# A minibinder against bacterial phosphoglycerate mutase

Target, a bacterial phosphoglycerate mutase: MTFVVHAATTATATAAFAVDAPLDQRWIAALTDAAPRVPRHDHSRHGPDPASSETHSGLGLSGRSDDDLCPWDPGQWTGRTLDDIAEADPQGLHAWLTDPDSTPHAGESLTALIERVRRVLASMPPGHTIAVAGAAIARAAVVTTMGAPPSAFWRIDAAPLTVTDLRGGTDRWTVRCTGRPLDES

Starting binder, 63 residues: MDDKDDLIREAQRQLLTLLLNFDEGAEIEMSLGDTGVRIYIRLNEQGNLKISVKDEDEDEDDD

The site combined a helical patch of the target (Met146, Ala152, Arg155), the loop holding Asp157, and a stretch of strand from Trp173 to Pro181. The binder approached it mainly with its first helix and third strand. All structures and binding outcomes here were computed, not measured. Each mutant was compared with the reference, the best design up to then.

## The third strand and first helix

R13L+V53P was a predicted setback, and the mutant could not be placed confidently. Binder Arg13 had rested against target Met146 and Gly147, while Val53 had paired its backbone with target Arg176. Proline lacks an amide hydrogen and suits strands poorly, making it the likelier culprit.

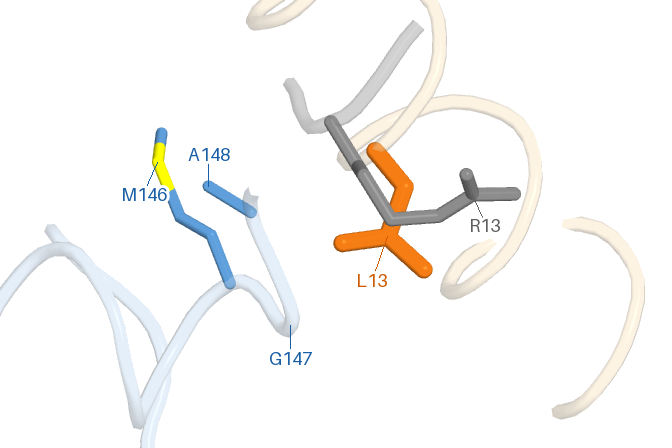
R13L laid onto the earlier pose near target Met146, Gly147 and Ala148, with the old side chain gray, the new one orange and target residues blue. The close-ups each come from a single predicted structure, whose polar contacts are dashed; a bond that most other predictions lack is treated as absent in the text.

K50R was predicted to bind better and became the reference. Binder Lys50 had touched target Asp157 and hydrogen-bonded to the Gly179 backbone. Arginine lay against Gly179 and formed a salt bridge with target Glu184, probably helped by its longer reach and broad charged tip.

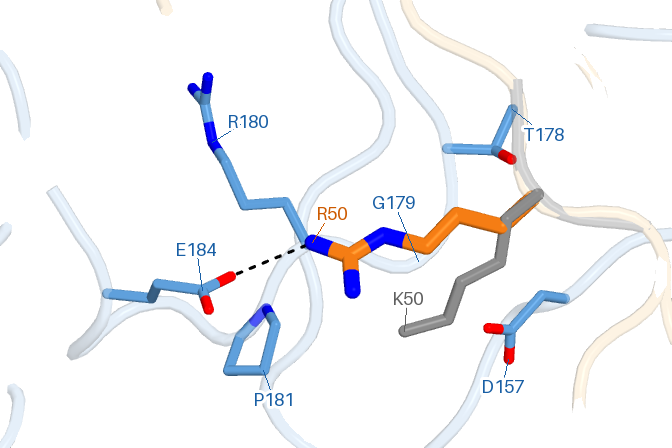
K50R with target Asp157, Gly179 and Glu184.

Relative to the reference, R9Q+Q12M+L43Y weakened the predicted interaction, leaving no reliable pose. Binder Arg9 had hydrogen-bonded to the target backbone at Arg172 and Trp173, and Gln12 at Val175; Leu43 had only grazed target Arg155. Glutamine is shorter than arginine and methionine cannot replace an amide's hydrogen bonding, so either swap could have loosened the helix.

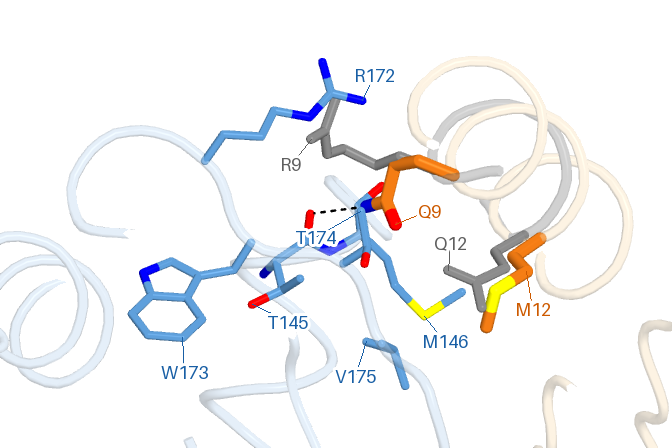
R9Q+Q12M with target Met146, Arg172, Trp173 and Val175.

With L20H, predicted binding deteriorated sharply and the pose became uncertain. Binder Leu20 had nestled against target Ala152 and Arg155. This lone swap suggested that a polar ring fits poorly against an alanine methyl and the greasy stem of an arginine.

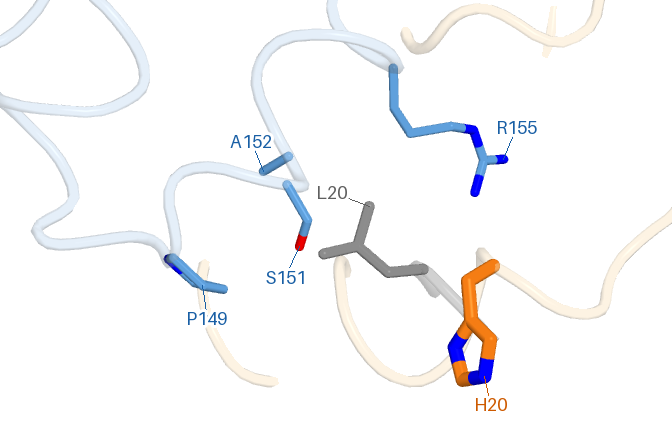
L20H with target Ala152 and Arg155.

R50Y+S52G came out as a predicted loss, with no dependable placement. Tyrosine could not reproduce binder Arg50's salt bridge to target Glu184. Ser52 had only brushed target Arg176 and Cys177, but glycine may have made the strand too flexible.

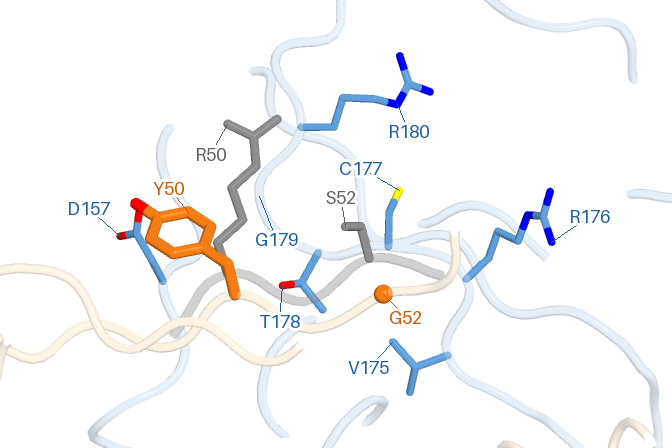
R50Y+S52G with target Arg176, Cys177 and Gly179.

## The rim of the site

D6W+D23E+D63L amounted to a neutral change in predicted binding. Binder position 6 lost its salt bridge with target Arg172, position 23 still skimmed Arg155, and position 63 lost a faint contact with Ser185. The bridge seemed dispensable, although binder Arg9's new contact with target Met146 may have compensated.

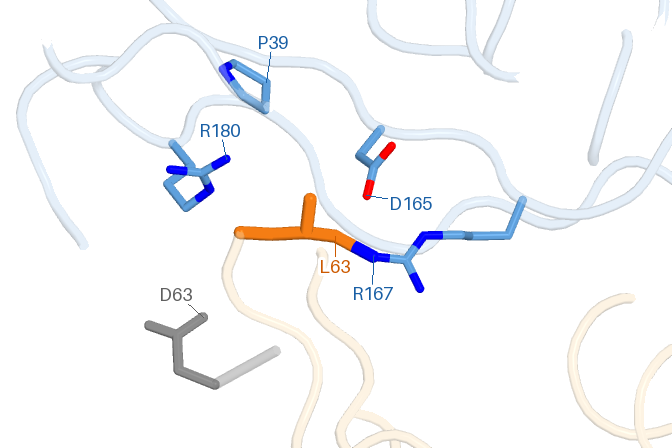
D63L, with the old binder laid onto the new pose, near target Asp165, Arg167 and Arg180.

E58Q was modelled as equivalent to the reference, which stayed in place. Binder Glu58's salt bridge with target Arg176 gave way to a hydrogen bond and close contact with Arg167. A neutral polar group apparently served about as well here.

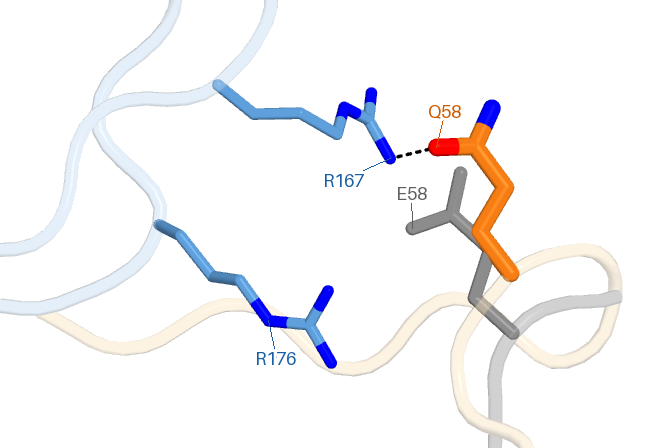
E58Q with target Arg167 and Arg176.

## Around target Arg155, Asp157 and Thr178

R9E+N44D+L49S made the predicted interaction far weaker, and no convincing pose emerged. Glutamate could not donate binder Arg9's hydrogen bonds to the target backbone. Aspartate put a negative charge where binder Asn44 had bonded to target Asp157, and serine removed most of Leu49's bulk beside target Arg155. Any of these could have contributed.

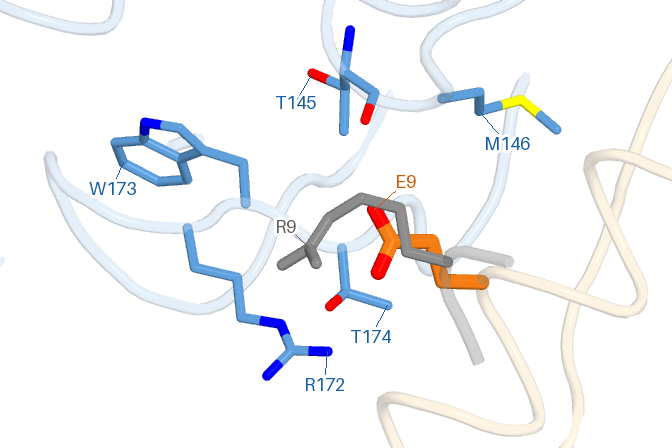
R9E with target Arg172, Trp173 and Thr174.

With Y40F+L49F, predicted binding improved greatly, giving a new reference. Binder position 40 had no stable target contact before or after. Phe49 kept leucine's backbone bonds to target Arg155, Asp157 and Thr178 and still leaned on Arg155. Elsewhere, binder Arg9 gained a hydrogen bond to target Thr174, while Asp5, Leu16 and Leu20 lost contacts. An aromatic face can suit arginine, but the contacts did not explain so large a gain, and neither swap was tested alone.

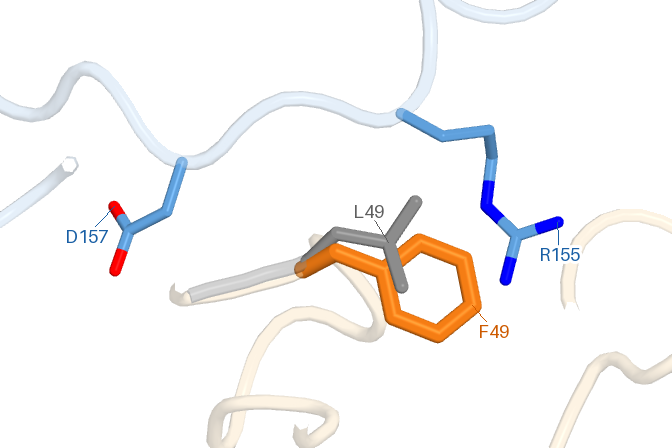
L49F with target Arg155 and Asp157.

D5T+L43E+I51Q brought a large predicted loss and an unresolved pose. Binder Asp5 and Leu43 had been marginal neighbours of target Thr174 and Arg155, whereas Ile51 had sat against Met146 and Thr178, pairing its backbone with the latter. Polar glutamine probably suited that spot poorly, though a charge at position 43 might also have disturbed the binder's fold.

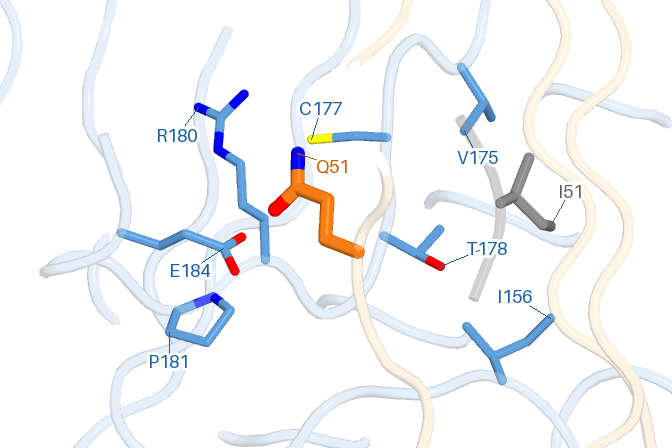
I51Q laid onto the earlier pose near target Ile156, Val175 and Thr178.

D6E+I51V was predicted to be neutral and was not kept. Binder Glu6 preserved the salt bridge with target Arg172, and Val51 retained isoleucine's contacts with Met146 and Thr178. Valine is also hydrophobic and branched near the backbone, which probably explains the tolerance.

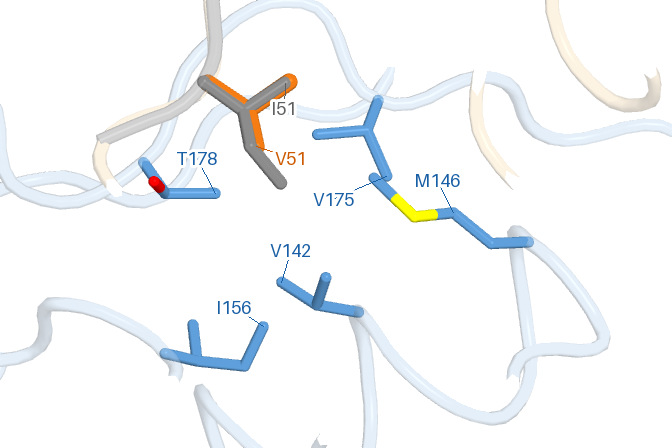
I51V with target Met146, Val175 and Thr178.

## The helix face and the target strand

D5A+N44K was modelled as far worse than the reference. The binder shifted: position 5 still grazed target Thr174, but Ile8 and Arg9 lost their hold on it. Binder Lys44 made no lasting contact in place of asparagine's hydrogen bond to target Asp157. An opposite charge thus guaranteed no salt bridge, though the blame could not be divided between the swaps.

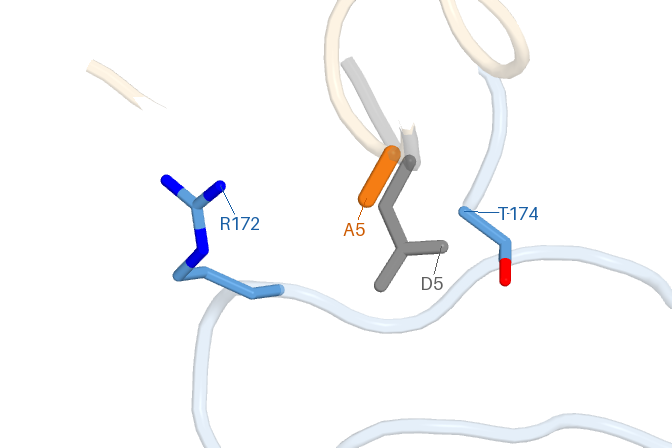
D5A with target Arg172 and Thr174.

R13V+E60A made the predicted interaction neither stronger nor weaker, so the reference stood. Binder Val13 touched target Ala148 instead of Met146 and Gly147, and position 60 stayed out of steady contact. Binder Leu16 regained contact with Met146 as Gln12 lost it. Arginine therefore seemed unnecessary at position 13, supporting the earlier suspicion of proline.

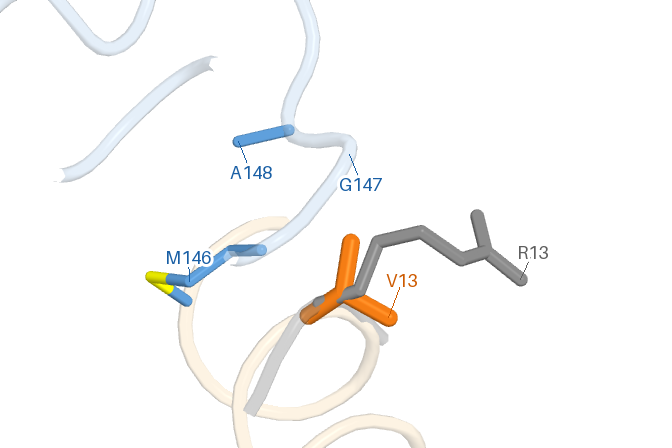
R13V with target Met146, Gly147 and Ala148.

With M1S+V53L+D61A, predicted binding improved, and this mutant became the reference. Binder Leu53 kept the backbone pairing with target Arg176 and added side-chain packing against it, while Asp5 gained a hydrogen bond to target Thr174. Positions 1 and 61 had no persistent target contact either way. Leucine's extra reach was a plausible cause, but was not isolated.

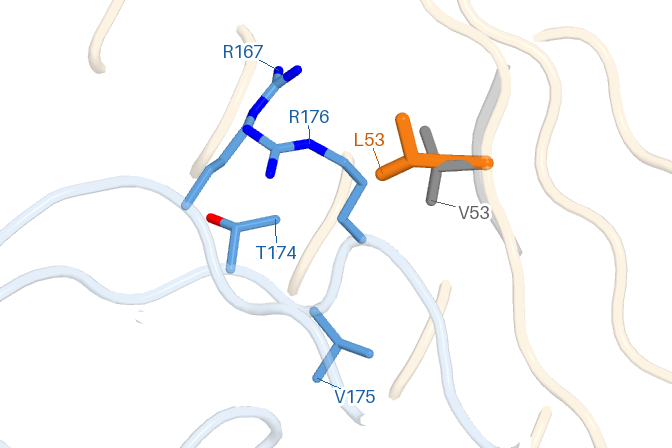
V53L with target Arg167, Val175 and Arg176.

L16F+L20H+R50K was a heavy predicted loss, without a trustworthy pose. Binder Leu16 had lightly touched target Met146, Ala148, Ala152 and Ile156. The other swaps repeated the unfavourable histidine at position 20 and undid the arginine that reached target Glu184, so phenylalanine's own effect remained unknown.

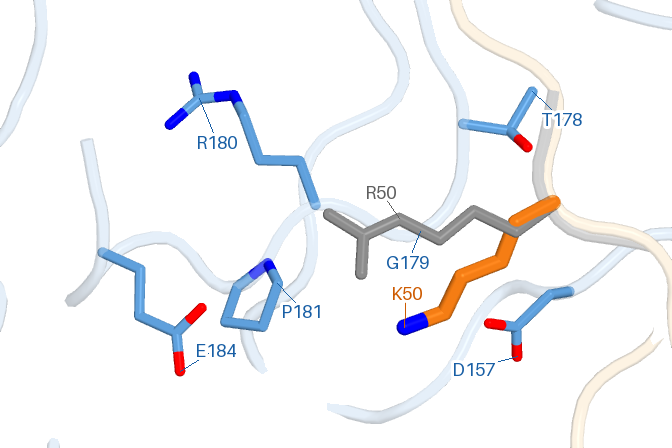
R50K with target Asp157, Gly179 and Glu184.

## The whole interface

The best design carried M1S+Y40F+L49F+K50R+V53L+D61A. It was predicted to bind far better than the start, with a confidently modelled interface.

Final binder: SDDKDDLIREAQRQLLTLLLNFDEGAEIEMSLGDTGVRIFIRLNEQGNFRISLKDEDEDEADD

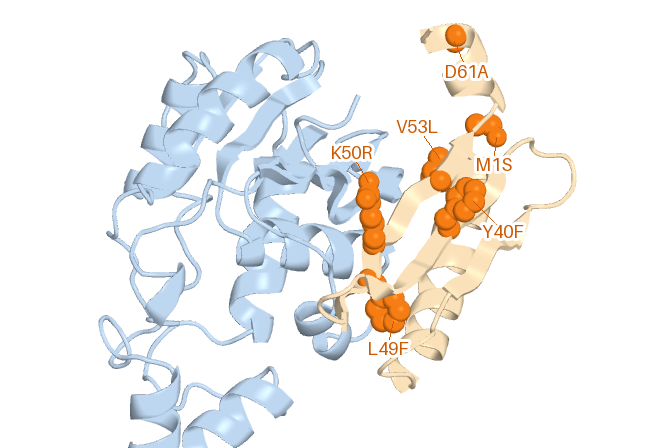
The final complex, with the target pale blue, the binder pale orange and side chains that differ from the start as orange spheres.

The predictions favoured a binder strand whose backbone paired with the target at binder positions 49, 51 and 53. Its preferred side chains were phenylalanine at 49 beside target Arg155 (tested together with Phe40), arginine at 50 for Glu184, isoleucine or valine at 51 against Met146, and probably leucine at 53 along Arg176.

Beyond that strand, they favoured keeping binder Leu20 against target Ala152 and Arg155 and, less certainly, the hydrogen bonds of Arg9, Gln12 and Asn44. Binder positions 6, 13 and 58 tolerated change. The clearest thing to avoid was histidine at 20. Combined swaps also argued against proline or glycine in the pairing strand, polar residues at 49 or 51, and either charge at 44.